# Designing a small binder for an HK97 gp10 family phage protein

How does a small protein grip a surface crowded with arginine and lysine? These side chains end in positive charges that can pair with acids, but they are flexible and well hydrated, and their long stems also offer nonpolar surface. That is the problem at this site on an HK97 gp10 family phage protein from Rhodospirillales.

Target sequence: MSTLTKLKLANASRKPVEETPEERMRNRMVVHLTEQLEMATALTEGRPYKATRTVREKGEGGTTVTVEREKRLRPWYWHDLTGKWFIELRYANTVLALGKDQNAIEIGTKDKLVPTIQTAIDAVKAGELDAAMKAALAARKKPGKSA

Starting binder, 94 residues: GRLEREFVELMFDYMDKKEVDVDVDYNMLLRLYREYRRRNPDGEVSKESVIDDFVDIVSELSREPGSGFYVYDAKEVDQLSDIFYLVVKELASR

Computed backbone of the complex, before any changes:
């Protein structure tokens, strides 16, 4: 008579903490889009965007030191001469191909900037941009791609 | 050249293997290698020297408009410089 019969037995694997390749790719993109979201929010609220990062620099006497510096981010969004807004999505320093001859999302008016970025975050989390991000990873490994 | 191409390919191979996520592309890595070779024609490979040169070069390129380089954080620099050293050392052994 086994005491184990009182227990629910299973075939299970101890799940590691590390991310799958797809999860890592998506999480990195969400981090970048969240930075764009924060910067865009500051823009629409009329305030400066402030962020810092820890960097290595040459100090006095040539020694390498670690300091805090302002984090300067390139906006993925812009507006044309008519005031219409656009955003390009980037991964691995490469603009995502969102479709045939479709390199950007047309936002329209400035008040749609923040909601559009949030929608892009949702699309990444849903896996809708996986193929485009994988293509960007392959493309960055070849000559001739510009940032 | 052939050596420059091998450098870039090895850099990406190591980045993939070590799961390093730093924003660089082919042309940026090519530029980095060319600048390193210009400063080190004799190919010294002490880890400290290579990493010091890497930090100097990346810092200089981050101030050049249109280079693609930005002011990377310390973790990004540590990860990329370690890979850079491994690749430079491997190529020097050929």
């Amino acid at each position: 008579m086994s005491t184990l019969t009182k227990l629910k037995l299973a075939n299970a694997s101890r799940k590691p903490v590390e991310e799958t390749p797809e999860e890592r790719m998506r999480n990195r993109m969400v981090v970048h889009l969240t930075e764009q979201l924060e910067m865009a929010t500051a823009l629409t609220e009329g305030r400066p965007y402030k962020a810092t990062r820890t960097v290595r620099e040459k100090g006095e006497g040539g020694t390498t030191v670690t300091v805090e510096r302002e984090k300067r981010l390139r906006p993925w969004y812009w507006h044309d001469l008519t005031g219409k807004w656009f955003i390009e999505l980037r991964y691995a320093n490469t603009v995502l191909a969102l479709g045939k001859d479709q390199n950007a999302i047309e936002i329209g008016t400035k008040d749609k900037l923040v909601p559009t970025i949030q929608t892009a975050i949702d699309a990444v989390k849903a896996g809708e941009l996986d193929a485009a991000m994988k293509a960007a990873l392959a493309a960055r490994k070849k000559p001739g791609k510009s940032a | 050249g052939r050596l420059e191409r091998e450098f870039v390919e090895l850099m990406f191979d190591y980045m993939d293997k070590k799961e390093v996520d730093v924003d660089v592309d082919y042309n940026m890595l090519l530029r980095l290698y060319r600048e390193y070779r210009r400063r080190n024609p004799d190919g010294e490979v002490s880890k400290e020297s290579v990493i010091d040169d890497f930090v100097d070069i990346v810092s200089e390129l981050s101030r050049e408009p249109g280079s693609g380089f930005y002011v990377y954080d310390a973790k990004e620099v540590d990860q990329l410089s370690d890979i850079f050293y491994l690749v430079v050392k491997e190529l020097a052994s050929r």

Every structure here is predicted, and every outcome reflects a computed interface score, not a measurement.

In the starting model, the binder's first two helices and the loop between them meet target R24, R28, N93 and R140 to G144. Its later helices and their connecting loop meet the target strand from R53 to K58. Substitutions always refer to the binder, and each mutant is built on the current lead, initially this starting design.

## 1. Y72→K

Y72→K scores below the current lead. Binder Y72, in a loop, only grazes target R53, T54 and V55, and the lysine mutant cannot be placed reliably. A positive charge near R53 may be unwelcome.

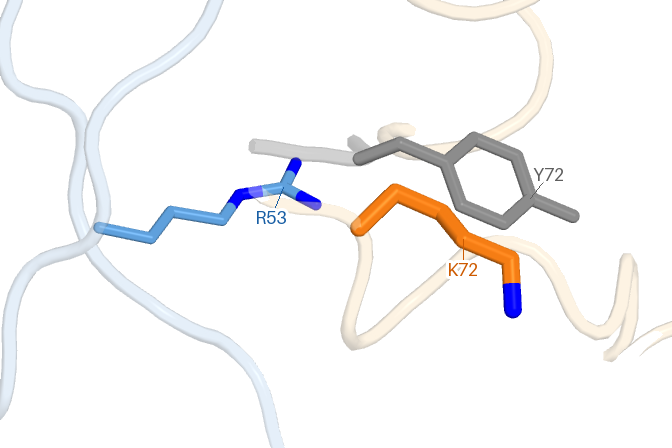
Y72→K beside target R53, with the old side chain gray, the new one orange and the target blue. Each close-up shows one of several predicted models, with close polar atoms joined by dashes; some don't hold up in repeat predictions, and the text doesn't count them.

## 2. D21→N, D25→L and Y72→W

Together, D21→N, D25→L and Y72→W score far below the current lead. Binder D21 forms a salt bridge with target R28, while D25 hydrogen-bonds to target N93 and rests against R140. No dependable complex emerges. Losing two loop acids could explain this, but the tryptophan's effect cannot be separated.

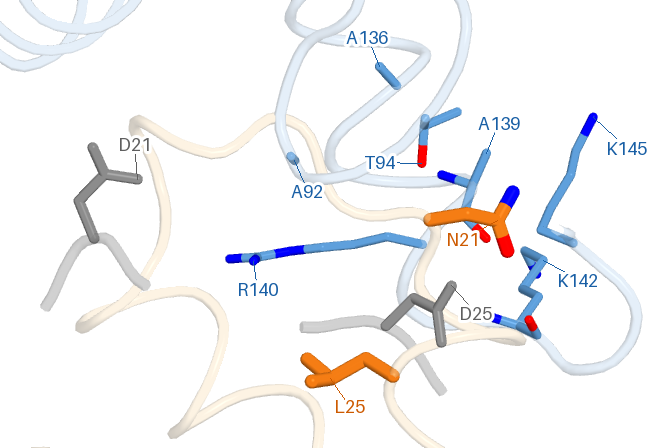
D21→N and D25→L, overlaid on the earlier pose, near target A92, R140 and K142.

## 3. D16→N

With D16→N, the score drops far below the current lead's. Binder D16, on helix 1, forms a salt bridge with target K141, and the mutant's placement is uncertain. Asparagine keeps the size but removes the charge, suggesting that the ion pair matters.

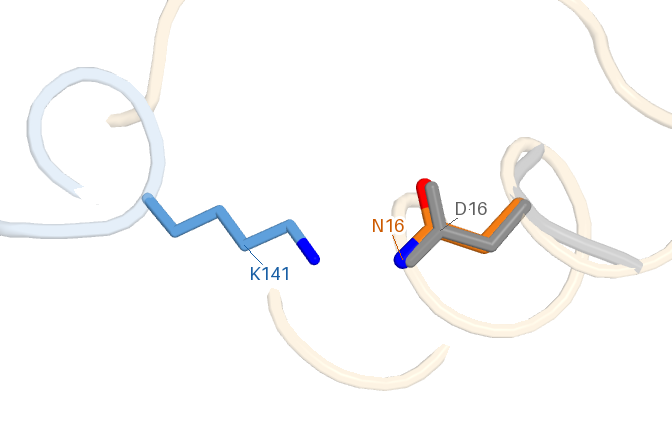
D16→N, overlaid on the earlier pose, beside target K141.

## 4. M15→E, D16→E and N27→E

The combination M15→E, D16→E and N27→E scores far below the current lead. Binder M15 brushes target R140, D16 pairs with K141, and N27, on helix 2, hydrogen-bonds to the target's G144 backbone. The mutant has no reliable arrangement. Extra negative charge is evidently not enough, though no single culprit can be named.

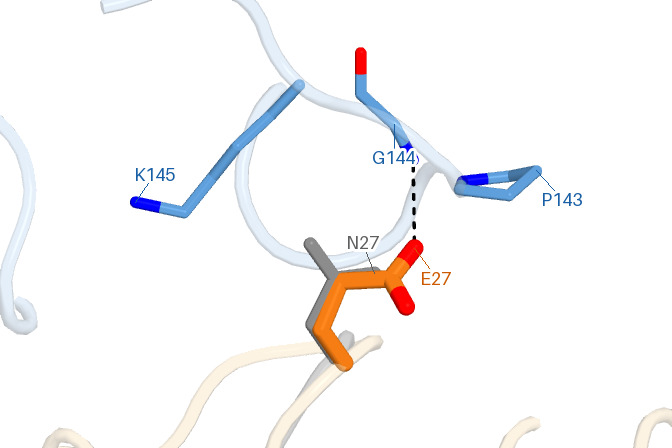
N27→E near target P143, G144 and K145.

## 5. E19→D

E19→D scores about level with the current lead and is not kept. The shorter loop acid preserves the salt bridge to target R24 and adds one to R28, which also hydrogen-bonds to its backbone. Elsewhere, binder E76 loses its bridge to target R53, so gains and losses may cancel.

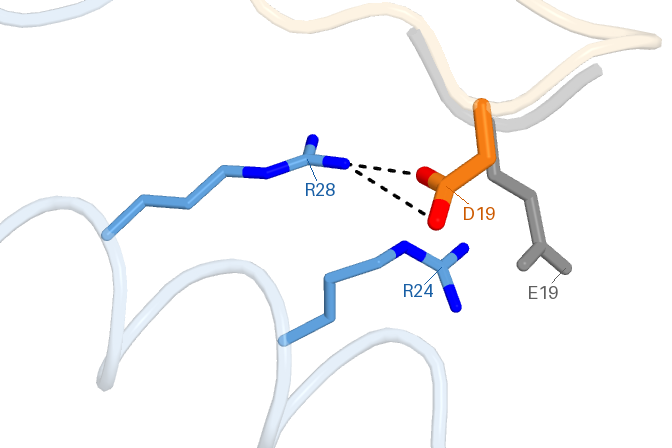
E19→D with target R24 and R28.

## 6. V71→E

V71→E scores above the current lead and takes its place. Binder V71, in a loop, touches target V55 and hydrogen-bonds through its backbone to R53. Glutamate keeps that bond, lies along R53 and forms a salt bridge with it, while binder Y72 gains a backbone bond to the same arginine. These gains seem to outweigh the lost contacts of binder D56 with target K58 and binder Y70 with R53.

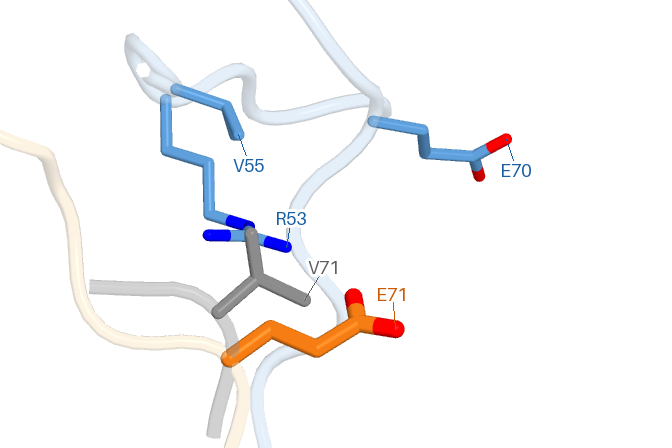
V71→E among target R53, V55 and E70.

## 7. Y26→D, N27→E and D78→E

A mutant carrying Y26→D, N27→E and D78→E scores far below the current lead. Binder Y26, on helix 2, makes a backbone-to-backbone hydrogen bond with target R140 and lies against K141, K142 and P143. N27 adjoins it, and D78, on helix 4, pairs with target R56. The new complex is poorly defined; losing the ring is one possible cause.

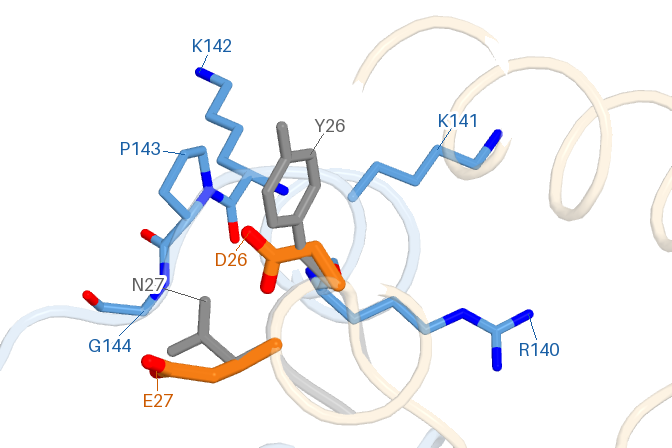
Y26→D and N27→E, overlaid on the earlier pose, along target R140 to G144.

## 8. F12→E

F12→E sends the score far below the current lead's. Binder F12, on helix 1, presses against target R140 and K141, whereas the mutant finds no convincing fit. Although these neighbors are positive, the position probably needs to cover their nonpolar stems.

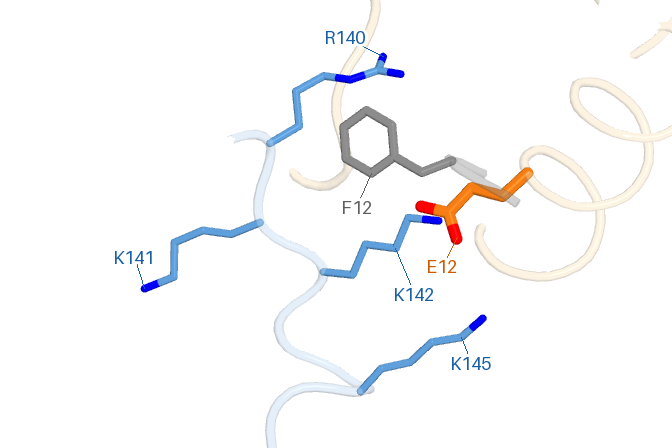
F12→E near target R140, K141 and K142.

## 9. Y26→E, E71→D and D73→A

Combining Y26→E, E71→D and D73→A gives a score far below the current lead's. The mutant removes the ring beside target K141 to P143, shortens the acid paired with target R53, and trims a loop residue that skims R53 and T54. Its position on the target is unresolved, and any of the three could contribute.

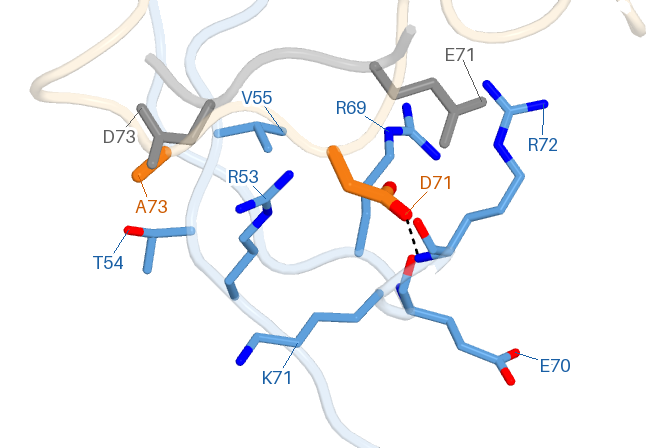
E71→D and D73→A near target R53, T54 and V55.

## 10. D23→P

D23→P scores below the current lead. Binder D23 sits in a loop at the fringe of target R28, H32, A92 and N93. Proline settles against N93, and binder D21 gains a salt bridge to R28. These contacts do not explain the decline; a stiffened loop or the lost charge might.

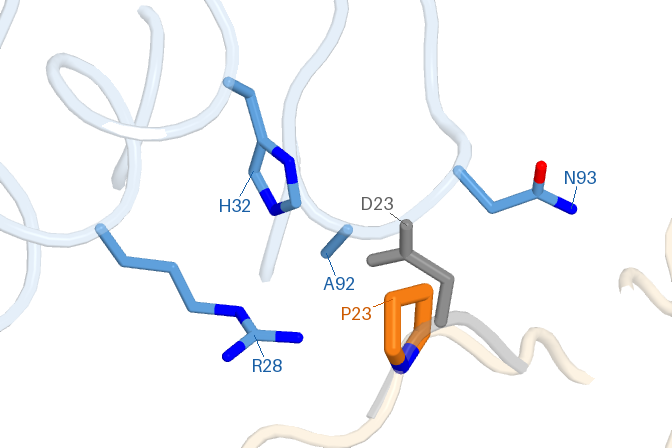
D23→P among target R28, H32, A92 and N93.

## 11. F12→N, M15→Y and Y26→Q

The trio F12→N, M15→Y and Y26→Q scores far below the current lead. Both rings lying against target R140 to P143 become amides, and no trustworthy complex results. A new ring at binder position 15, near target R140, apparently cannot compensate.

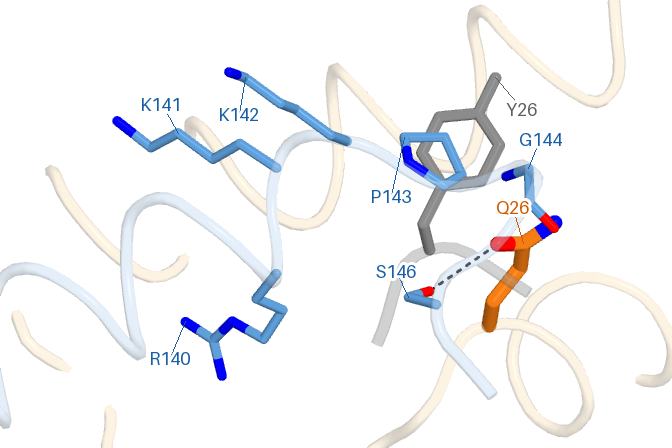
Y26→Q along target R140 to G144.

## 12. F12→L

For F12→L, the score lands far below the current lead's. Leucine still touches target R140 and K141, so the contact partners alone do not explain it. Taken with F12→E, this suggests a need for phenylalanine's broad, flat face, beyond simple hydrophobicity.

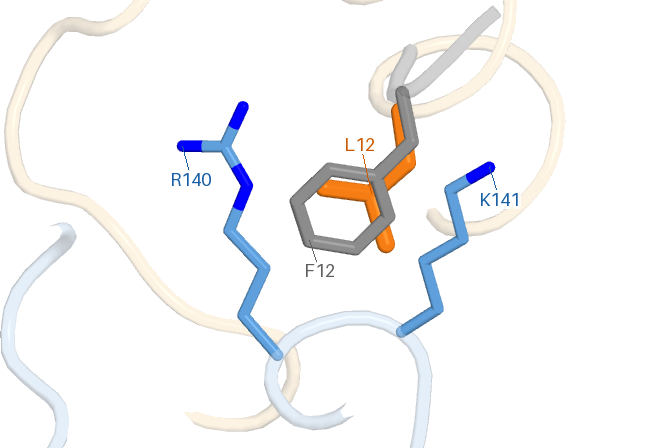
F12→L against target R140 and K141.

## 13. Y26→K

Y26→K scores far below the current lead, and the complex becomes uncertain. A flexible cation replaces the ring against target K141, K142 and P143, plausibly costing packing while adding repulsion.

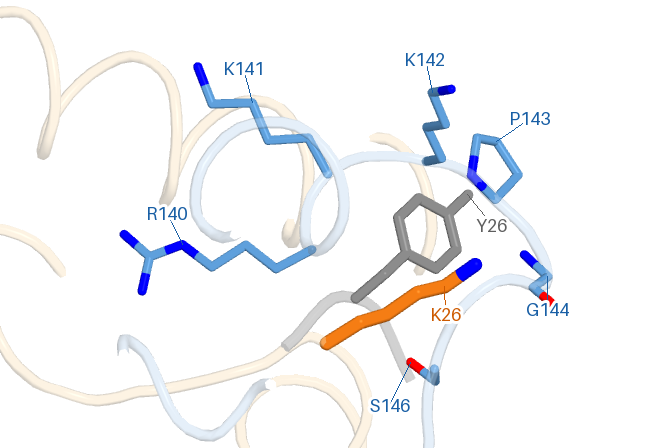
Y26→K near target K141, K142 and P143.

## 14. Y26→T

Y26→T leaves the score below the current lead's. Threonine retains the backbone bond to target R140, touches K142 and P143, and hydrogen-bonds to the R140 and K141 backbone. Binder D21 also gains a bond to target Y91. Packing against K141 is lost, however, and the new bonds apparently cannot replace the ring.

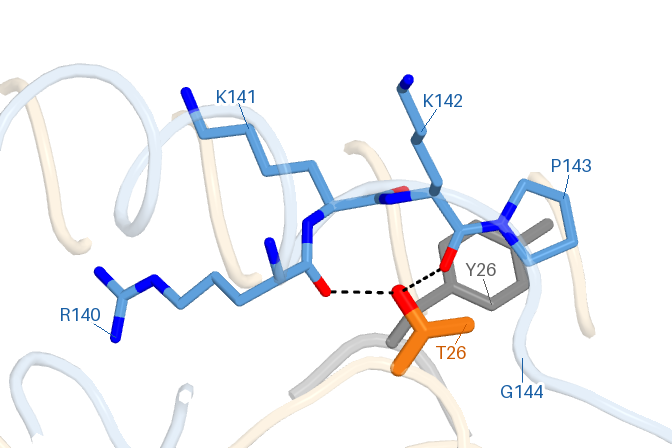
Y26→T beside target R140 to G144.

## 15. V24→I, S59→N and E76→D

Together, V24→I, S59→N and E76→D score above the current lead, and all three are kept. Binder I24 preserves the loop's backbone bond to target R140, and D76, on helix 4, preserves the salt bridge E76 makes with target R28 in the lead. On helix 3, N59 reaches the target's R56 backbone, where serine had no lasting contact.

Elsewhere, binder D23 bonds to the target's A92 backbone, binder Y70 meets target R72, and binder E71 trades its R53 salt bridge and packing for contact with target L73. No single substitution can take the credit.

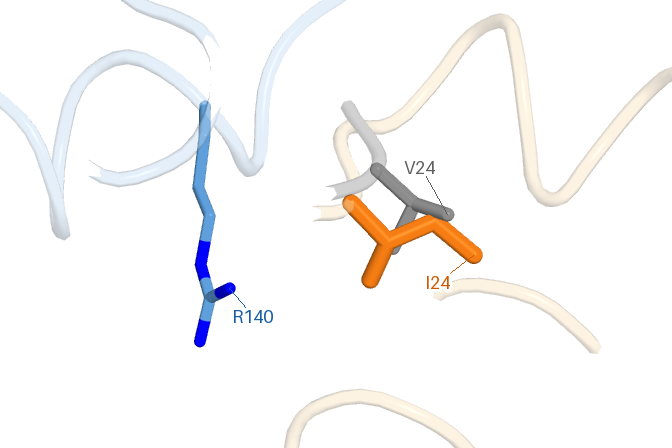
V24→I beside target R140.

## 16. Y70→E

Y70→E lifts the score above the current lead's and is kept. Binder position 70, in a loop, retains its backbone bond to target R53 but gives up tyrosine's contact with target R72. Binder D23 gains a salt bridge to target R28, and binder E71 now touches target K71. Glutamate 70 forms no salt bridge itself, so the benefit may come from general charge complementarity or a slight repositioning.

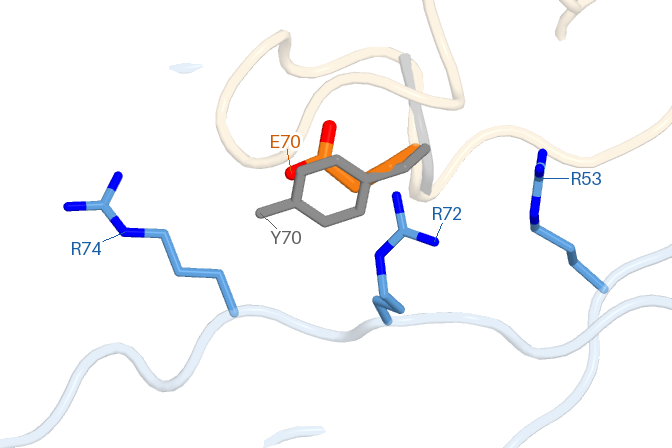
Y70→E near target R53, R72 and R74.

## What this target wants

The best design carries V24→I, S59→N, Y70→E, V71→E and E76→D. It scores far above the start, and its interface is predicted with confidence.

Final binder: GRLEREFVELMFDYMDKKEVDVDIDYNMLLRLYREYRRRNPDGEVSKESVIDDFVDIVNELSREPGSGFEEYDAKDVDQLSDIFYLVVKELASR

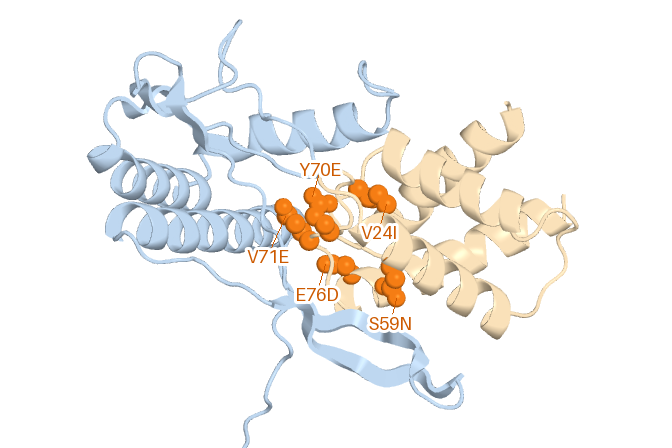
The final complex, with the target pale blue, the binder pale orange and side chains that differ from the start as orange spheres.

The predictions favor aromatic rings at binder positions 12 and 26, against target R140 to P143, and an acid at 16 for target K141. They also favor glutamates at binder positions 70 and 71, near the target's R53 and its K71 to R74 loop. Either acid serves at binder position 19, opposite target R24.

In the final model, further salt bridges join binder D21 to target R24, D23 and D76 to R28, D56 to K58, and D78 to R56. Backbone hydrogen bonds tie binder residues 22, 24 and 26 to target R140, and 70, 72 and 74 to target R53 and T54. Binder N59 adds a side-chain bond to the R56 backbone, though its value is not tested alone.

The predictions argue against replacing either ring, neutralizing D16, or putting proline at 23 or lysine at 26 or 72. They favor acids in particular places around this basic surface, with aromatic cover kept over the target's R140 to P143 stretch.